# Editing an antibody Fv against an HTH OST-type domain

The target is an HTH OST-type domain-containing protein from Panagrolaimus sp. JU765.

Target sequence: MPPDDFEKIRRQVHTIVSTDANGMSLEDLLEDIKAMFGYDLPELAKDHGYTAVQLLEMMVDDVIVETNGDEYWIQAMVKQDTKHV

Starting Fv, numbered sequentially along each chain: VH: QVQLVQSGAEVKKPGASVKVSCKASGYTFSSYGISWVRQAPGQGIEWMGWINAFNGVTNYAQKVQGRVTMTTDRSTSTAYMDLRSLRSDDTAVYYCARGSPPGPGGTPRGLNMNVWGQGTTVTVSS VL: DVVMTQSPLSLPVTLGQPASISCRSSQSVQLLPNLNYLNWFQQRPGQSPRRLIYKAKLRASGVPDRFSGSGSGTDFTLKISRVEAEDVGFYYCMQDFSIPVTFGGGTKVEIK

Modelled complex:
Amino acid sequence: MPPDDFEKIRRQVHTIVSTDANGMSLEDLLEDIKAMFGYDLPELAKDHGYTAVQLLEMMVDDVIVETNGDEYWIQAMVKQDTKHV
Amino acid sequence: QVQLVQSGAEVKKPGASVKVSCKASGYTFSSYGISWVRQAPGQGIEWMGWINAFNGVTNYAQKVQGRVTMTTDRSTSTAYMDLRSLRSDDTAVYYCARGSPPGPGGTPRGLNMNVWGQGTTVTVSS
Amino acid sequence: DVVMTQSPLSLPVTLGQPASISCRSSQSVQLLPNLNYLNWFQQRPGQSPRRLIYKAKLRASGVPDRFSGSGSGTDFTLKISRVEAEDVGFYYCMQDFSIPVTFGGGTKVEIK
Repeated sequence: MPPDDFEKIRRQVHTIVSTDANGMSLEDLLEDIKAMFGYDLPELAKDHGYTAVQLLEMMVDDVIVETNGDEYWIQAMVKQDTKHV
Repeated sequence: QVQLVQSGAEVKKPGASVKVSCKASGYTFSSYGISWVRQAPGQGIEWMGWINAFNGVTNYAQKVQGRVTMTTDRSTSTAYMDLRSLRSDDTAVYYCARGSPPGPGGTPRGLNMNVWGQGTTVTVSS
Repeated sequence: DVVMTQSPLSLPVTLGQPASISCRSSQSVQLLPNLNYLNWFQQRPGQSPRRLIYKAKLRASGVPDRFSGSGSGTDFTLKISRVEAEDVGFYYCMQDFSIPVTFGGGTKVEIK
């Protein structure tokens, strides 16, 4: 996946997930991405050889991927302020 | 295939109770919530409440709060809606519907209601 | 509570012609730009409701592409591009942005 495309997707995911402090189910996230940005994340990830979960797991500074045994849960990671700002 | 099958029609007198069942199949029952709605004859649709099938947490519409109890039985993949102190204006078709999986906070972002039961007619008459 | 108001209440249509149903919410059901928690349901005579549209504009699985949804914030529209005989029935909008979940009063679609 081109780095600029990954960065765009990462920002889009973080924008949605950060609206809920407790996080959201994977199914709800995928639906919100499709509604808001017009693409199917599982299909996009598959085109680059990943599952949607694998792609989300690569976003290590933005999201936390967890499971309850049957489903995946996605939580936003709160970013620390940078020293230069 | 995902399916919700409800119990049969009920005829009740005012003051009685009714318990409607909703048996789920084709998916992991405890991973989803169940909504209950009703539709009075010739009327629109009214949401009654929702239950998390994993942990049993409920959210009831204020109009029926105090008279309704929603439960699940994981061993039979069945949701139940128990409505007490029935009145004639409780006459309706009652539906269960499956929504989105709850998030880690125990609730879904939206309810969605993408799979519906066939409906259960409850008639309350003197 | 979010009040959902549909218009028209009755919509006689000619087979093969377009149809349009309006839904207005008393409060915004928009979480983020292009992300609206607004749904459309179809209820054919004698049947359970069936979800047609979710998130204002996404078609549910198995729903024909003659059905489309649009709108944002408080104003939403369901369109049927070419009405077929099987489209007769009631149509309801529903918001699941906030609890309690609320439905519009319904629109009866019938062939004239």

Every structure and binding outcome here is computed rather than measured.

## CDR-H3 and the light-chain contacts

Would a variant with heavy-chain Val57 to Asn and Pro104 to Gly bind better or worse than its parent, the starting design?

Result: Worse, by prediction. Position 57 makes no lasting contact either way. Pro104 rests against target Asn22, Gly23, Met24, Trp73 and Gln75, whereas glycine only grazes Asn22 and Trp73. Heavy-chain Arg109 also loses contacts, suggesting a looser loop.

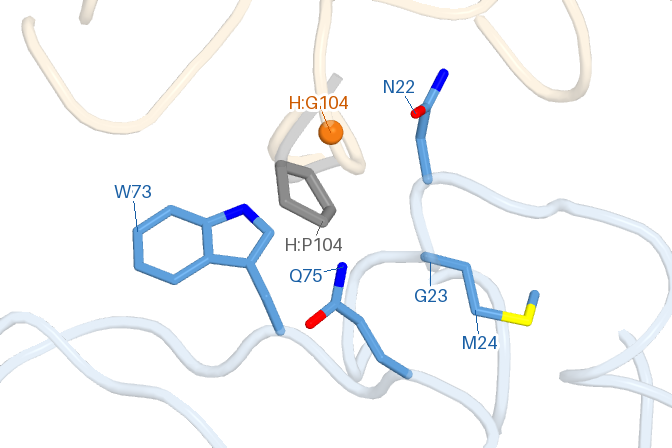
Heavy-chain Pro104 to Gly near target Asn22, Met24 and Trp73, with the old side chain gray, the new orange and target residues blue. In every panel, a dashed line is a polar contact in that particular model; some don't hold up in repeat predictions, and the text doesn't count them.

Are light-chain Leu32 to Glu and Leu58 to Arg a good idea for binding?

Result: A bad idea; predicted binding drops sharply. The variant has no reliable pose. In the parent, Leu32 lies against target Thr15, Ile16, Thr19 and Met36, and Leu58 against Lys34 and Ala35. Either new charge could disrupt this packing.

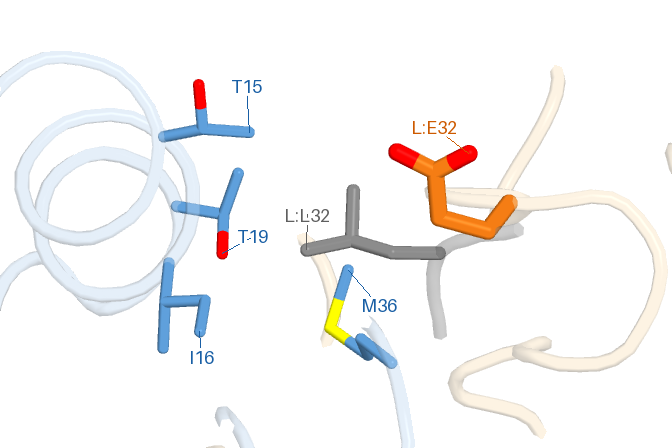
Light-chain Leu32 to Glu beside target Thr15, Ile16, Thr19 and Met36.

Do heavy-chain Ser100 to Gly and Pro104 to Arg strengthen, weaken or preserve binding?

Result: They weaken it, by this estimate. Arg104 forms a salt bridge with target Glu66 and still meets Trp73. However, Ser100's hydrogen bond to target Asp28 disappears, as do heavy-chain Arg109's contacts there. These losses may outweigh the new bridge.

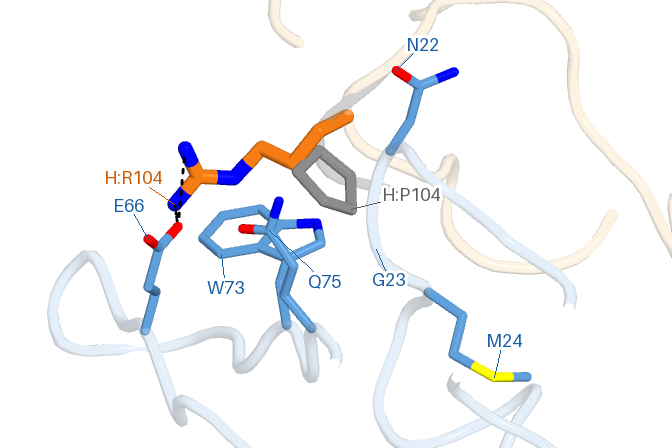
Heavy-chain Pro104 to Arg with target Met24, Glu66 and Trp73.

With heavy-chain Arg109 to Lys and light-chain Asn34 to Met, does the binder hold on any differently?

Result: Yes, it is predicted to lose much of its hold. The parent's Arg109 hydrogen-bonds to target Thr19, touches Met24 and Asp28, and pairs with Asp32, while Asn34 meets target Met36. Lysine keeps the charge but may not reproduce arginine's network. Without a dependable pose, neither edit can be singled out.

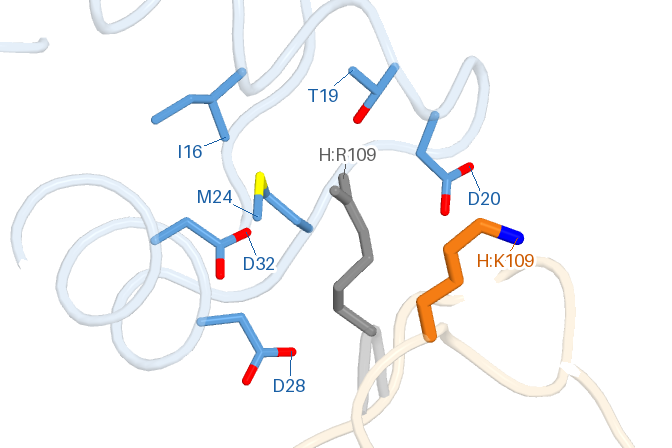
Heavy-chain Arg109 to Lys among target Thr19, Met24, Asp28 and Asp32.

What do heavy-chain Asn112 to Thr and light-chain Pro33 to Lys do to binding?

Result: They greatly impair predicted binding, leaving the pose uncertain. Asn112 hydrogen-bonds to target Glu31, which the shorter threonine may not reach. Pro33 only brushes target Met36, but its ring may shape the loop presenting light-chain Leu32.

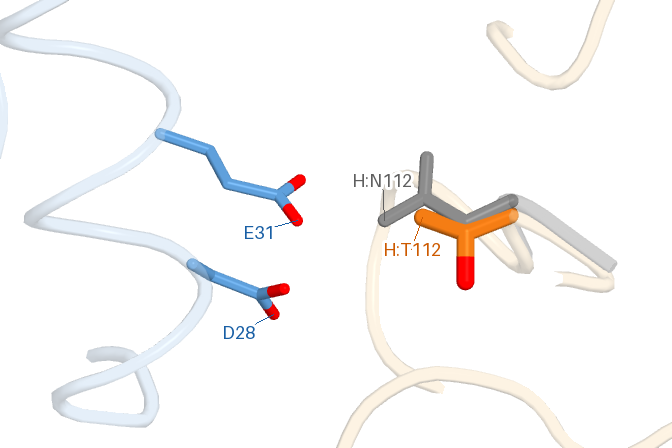
Heavy-chain Asn112 to Thr near target Asp28 and Glu31.

Would heavy-chain Gly103 to Tyr with light-chain Tyr54 to Arg bind better or worse than the parent?

Result: Far worse, as modelled, with no trustworthy pose. Gly103 skims target Met24, Ser25 and Trp73, where a rigid ring might fit poorly. Framework Tyr54 leans on target Glu31. Arginine would complement that charge, but may sacrifice useful packing.

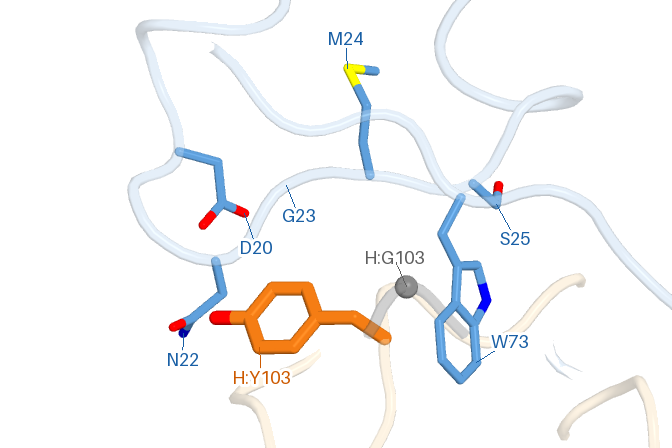
Heavy-chain Gly103 to Tyr, laid onto the parent's pose, near target Met24, Ser25 and Trp73.

## CDR-H1, CDR-L1 and the flanks of CDR-H3

Heavy-chain Ser31 to Asn with light-chain Asn34 to Gly: good idea or bad?

Result: Good idea; predicted affinity rises, and this variant becomes the parent. Asn31 sits against target Glu71 as serine did. Gly34 gives up packing against target Met36 and only grazes it and Ala35. These contact changes do not readily explain the gain.

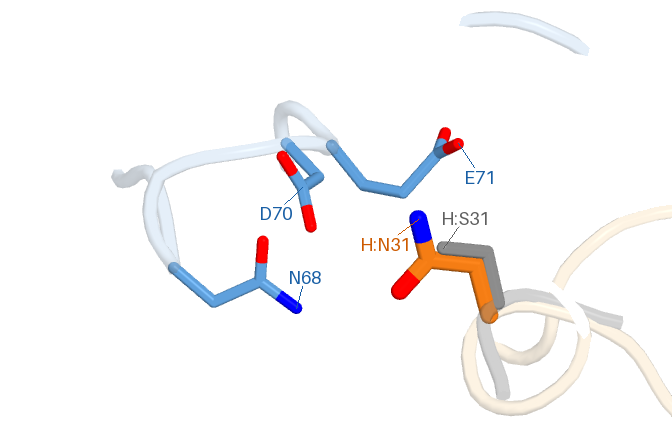
Heavy-chain Ser31 to Asn beside target Asn68, Asp70 and Glu71.

What is the best estimate for binding after heavy-chain Ser100 to Ile and Pro101 to Thr?

Result: Much weaker, by this estimate. Ile100 touches target Glu27 but cannot make serine's hydrogen bond to Asp28. Thr101 loses proline's backbone hydrogen bond to target Ser25 and its packing against Ser25, Glu27 and Glu71. Heavy-chain Pro104 also loses packing, suggesting a loop shift that new contacts elsewhere do not offset.

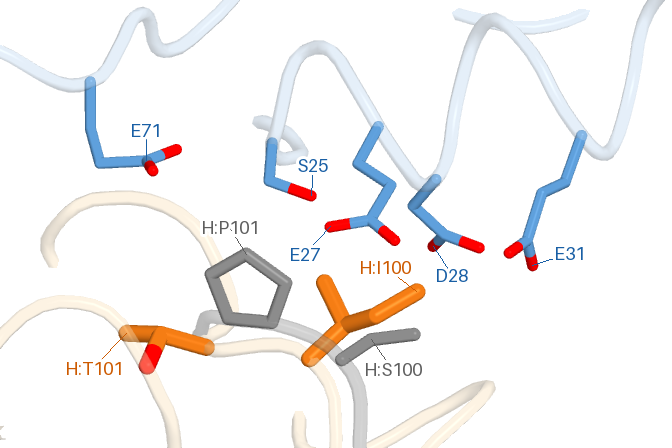
Heavy-chain Ser100 to Ile and Pro101 to Thr with target Ser25, Glu27, Asp28 and Glu71.

Do heavy-chain Gly103 to Asp and Asn112 to Ser change the binder's hold?

Result: Yes, the modelled hold is far weaker, and no clear pose emerges. Asp103 adds negative charge facing an acidic target, and serine may be too short to keep Asn112's hydrogen bond to target Glu31. Either could be responsible.

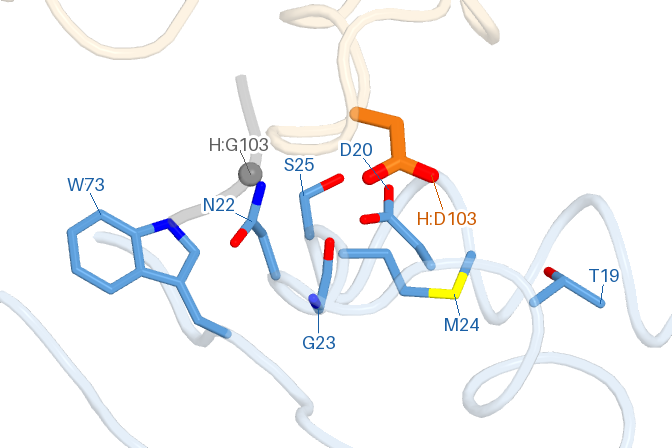
Heavy-chain Gly103 to Asp, overlaid on the parent's pose, near target Asp20, Met24 and Trp73.

## The target's acidic helix and nearby loops

How do heavy-chain Asn114 to Lys and light-chain Leu58 to Pro affect binding?

Result: They enhance predicted binding, and both carry forward. Asn114 hardly reaches target Glu27, whereas lysine forms salt bridges with Glu27 and Glu31. Light-chain Arg51 also gains a bridge to Glu31. Pro58 keeps leucine's packing against target Lys34 and Ala35, though light-chain Lys57 lets go of Ala35. Better charge pairing is a plausible cause, but the edits are not separated.

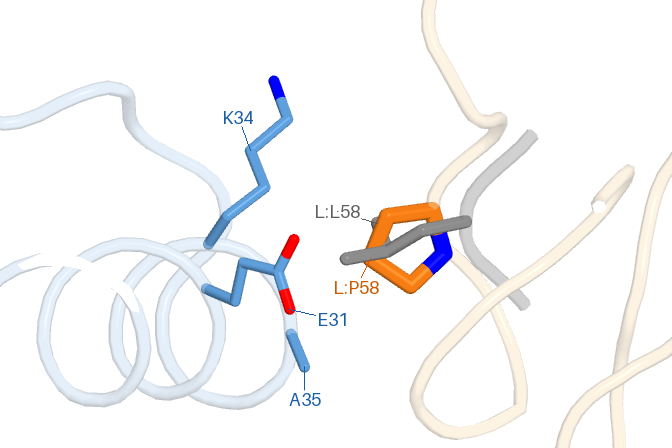
Light-chain Leu58 to Pro beside target Glu31, Lys34 and Ala35.

Would heavy-chain Pro104 to Gly with Lys114 to Asn bind better or worse than this parent?

Result: Worse, by prediction. Reverting position 114 removes its salt bridges to target Glu27 and Glu31, and Gly104 keeps only a faint touch on target Asn22. As in the earlier Gly104 variant, heavy-chain Arg109 loses contacts with target Met24 and Asp28, so glycine may unsettle the wider loop.

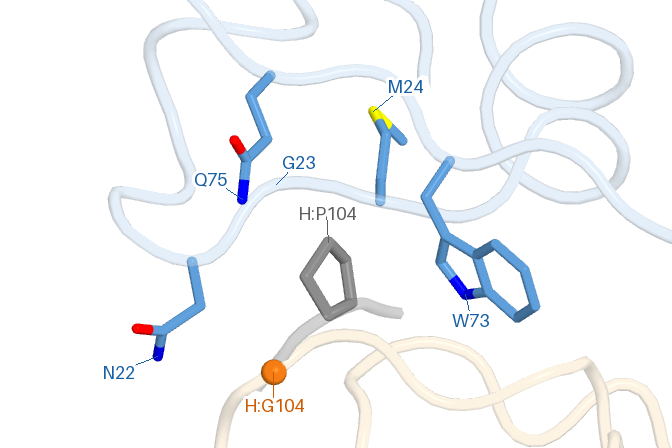
Heavy-chain Pro104 to Gly with target Asn22, Gly23, Met24, Trp73 and Gln75.

Are light-chain Leu35 to Phe and Tyr54 to Asn good or bad for binding?

Result: Bad; computed binding falls steeply, and the Fv cannot be placed reliably. Leu35 fits against target Asp32, where phenylalanine may crowd the helix. Asn54 lacks the ring that lies against target Glu31.

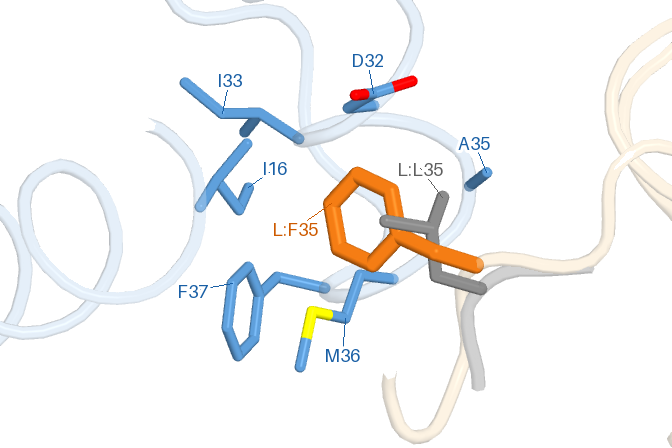
Light-chain Leu35 to Phe, placed on the parent's pose, near target Asp32, Ala35 and Met36.

Do heavy-chain Tyr32 to Arg and Gly103 to Lys strengthen, weaken or preserve binding?

Result: They preserve it, by this estimate, and the parent stays. Arg32 replaces a hydrogen bond to target Glu71 with salt bridges to Glu27 and Glu71. Lys103 pairs with target Asp20 and touches Trp73. Meanwhile heavy-chain Ser100, Pro101 and Pro104 each lose some packing, which may cancel the benefit.

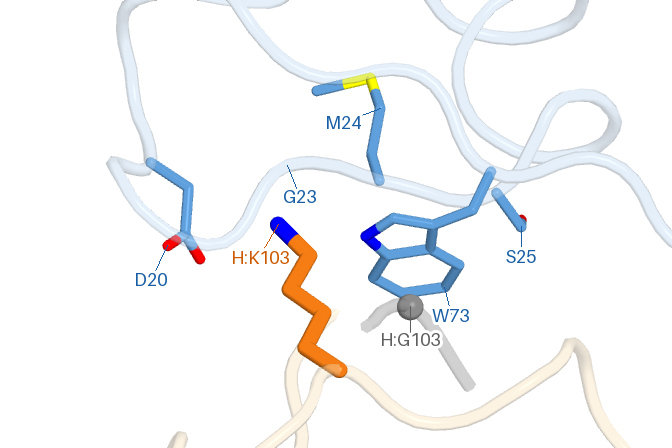
Heavy-chain Gly103 to Lys with target Asp20, Met24 and Trp73.

If we swap in heavy-chain Gly105 to Tyr and light-chain Tyr54 to Asp, does the hold change?

Result: Yes, it is predicted to be far weaker. Gly105 only grazes target Asn22, while tyrosine hydrogen-bonds to target Glu66. However, neighbouring heavy-chain Pro104 loses packing against target Asn22 and Gly23. Asp54 also replaces a ring with a negative charge close to target Glu31, probably causing repulsion.

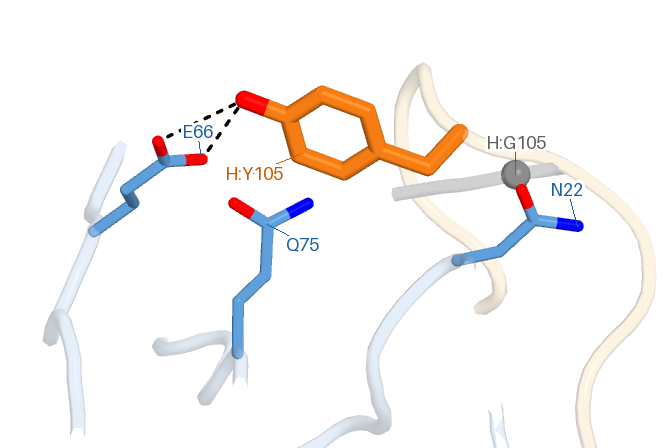
Heavy-chain Gly105 to Tyr near target Asn22, Glu66 and Gln75.

## CDR-L1 and the middle of CDR-H3

What do light-chain Leu32 to Gly and Gly34 to Asp do to binding?

Result: They severely impair modelled binding, leaving no convincing pose. Glycine removes the side chain covering target Thr15, Ile16, Thr19 and Met36. Asp34 would bring a charge near nonpolar target Ala35 and Met36. Both edits seem poorly suited to this uncharged patch.

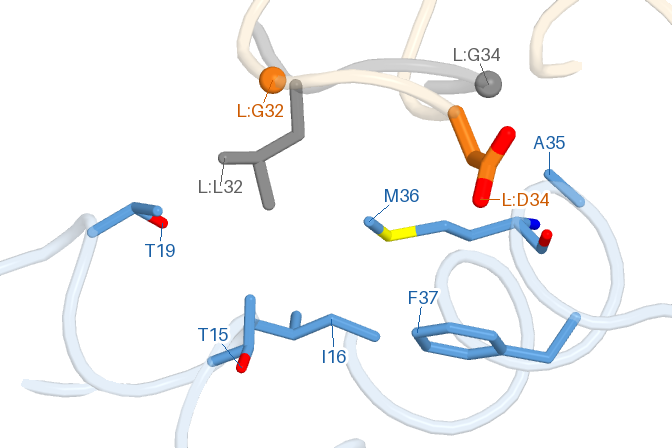
Light-chain Leu32 to Gly and Gly34 to Asp, overlaid on the parent's pose, near target Ile16, Thr19 and Met36.

Would heavy-chain Pro104 to Arg with Thr107 to Ser bind better or worse than the parent?

Result: Better, by prediction, making this the new parent. Arg104 trades proline's broader packing for a salt bridge to target Glu66 while staying against Trp73. Position 107 has no stable contact before or after. The earlier Arg104 variant fared worse, perhaps because it also lost heavy-chain Ser100, although the parents differ too.

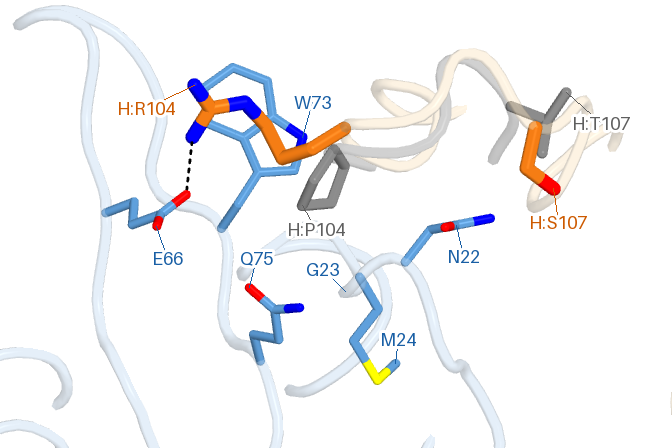
Heavy-chain Pro104 to Arg and Thr107 to Ser with target Met24, Glu66 and Trp73.

Light-chain Leu32 to Ala with Leu35 to Lys: good idea or bad?

Result: Bad idea; predicted binding drops heavily, and the pose is unresolved. Alanine probably cannot span target Thr15, Thr19 and Met36 as Leu32 does. Lys35 could in principle pair with target Asp32, but replaces a leucine nestled against Asp32 and Met36.

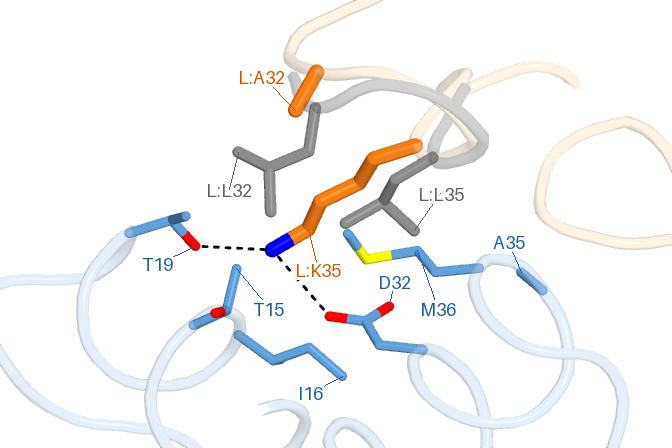
Light-chain Leu32 to Ala and Leu35 to Lys, laid onto the parent's pose, near target Thr19, Asp32 and Met36.

## The whole interface

The best design combines heavy-chain Ser31 to Asn, Pro104 to Arg, Thr107 to Ser and Asn114 to Lys with light-chain Asn34 to Gly and Leu58 to Pro. It is predicted to bind far better than the start, with a confidently modelled interface.

Final sequence: VH: QVQLVQSGAEVKKPGASVKVSCKASGYTFSNYGISWVRQAPGQGIEWMGWINAFNGVTNYAQKVQGRVTMTTDRSTSTAYMDLRSLRSDDTAVYYCARGSPPGRGGSPRGLNMKVWGQGTTVTVSS VL: DVVMTQSPLSLPVTLGQPASISCRSSQSVQLLPGLNYLNWFQQRPGQSPRRLIYKAKPRASGVPDRFSGSGSGTDFTLKISRVEAEDVGFYYCMQDFSIPVTFGGGTKVEIK

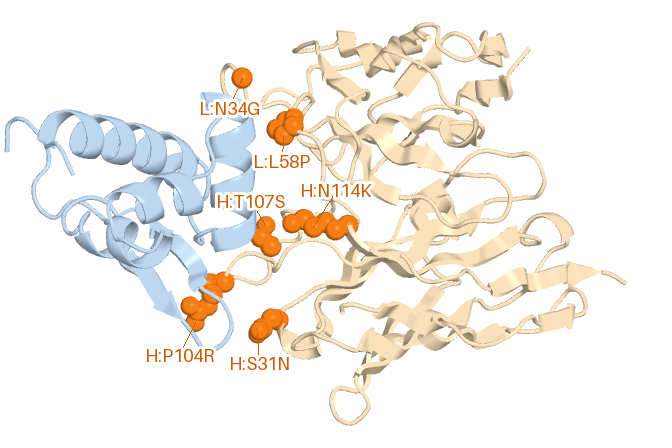
The final complex, with the target pale blue, the binder pale orange and side chains that differ from the start as orange spheres.

Because every variant pairs edits, preferences at single positions are inferences. The predictions favor positive side chains placed to meet the target's acids: heavy-chain Arg104 at Glu66, Arg109 at Asp20 and Asp32, and Lys114 at Glu27 and Glu31, supported by light-chain Arg51 and Lys55. They also favor small hydrogen-bonding residues, with heavy-chain Ser100 at target Asp28, Asn112 at Glu31 and Asn31 at Asn68.

Packing appears important too. The predictions favor keeping light-chain Leu32 and Leu35 around target Met36, light-chain Tyr54 against target Glu31, and heavy-chain Pro101 against target Ser25, Glu27 and Glu71.

They disfavor new acidic residues facing the target, glycine at heavy-chain 104, and shrinking or charging those light-chain leucines. Added positive charge looks most useful where it reaches an acidic partner while preserving the leucine packing and the hydrogen bonds to target Asp28 and Glu31.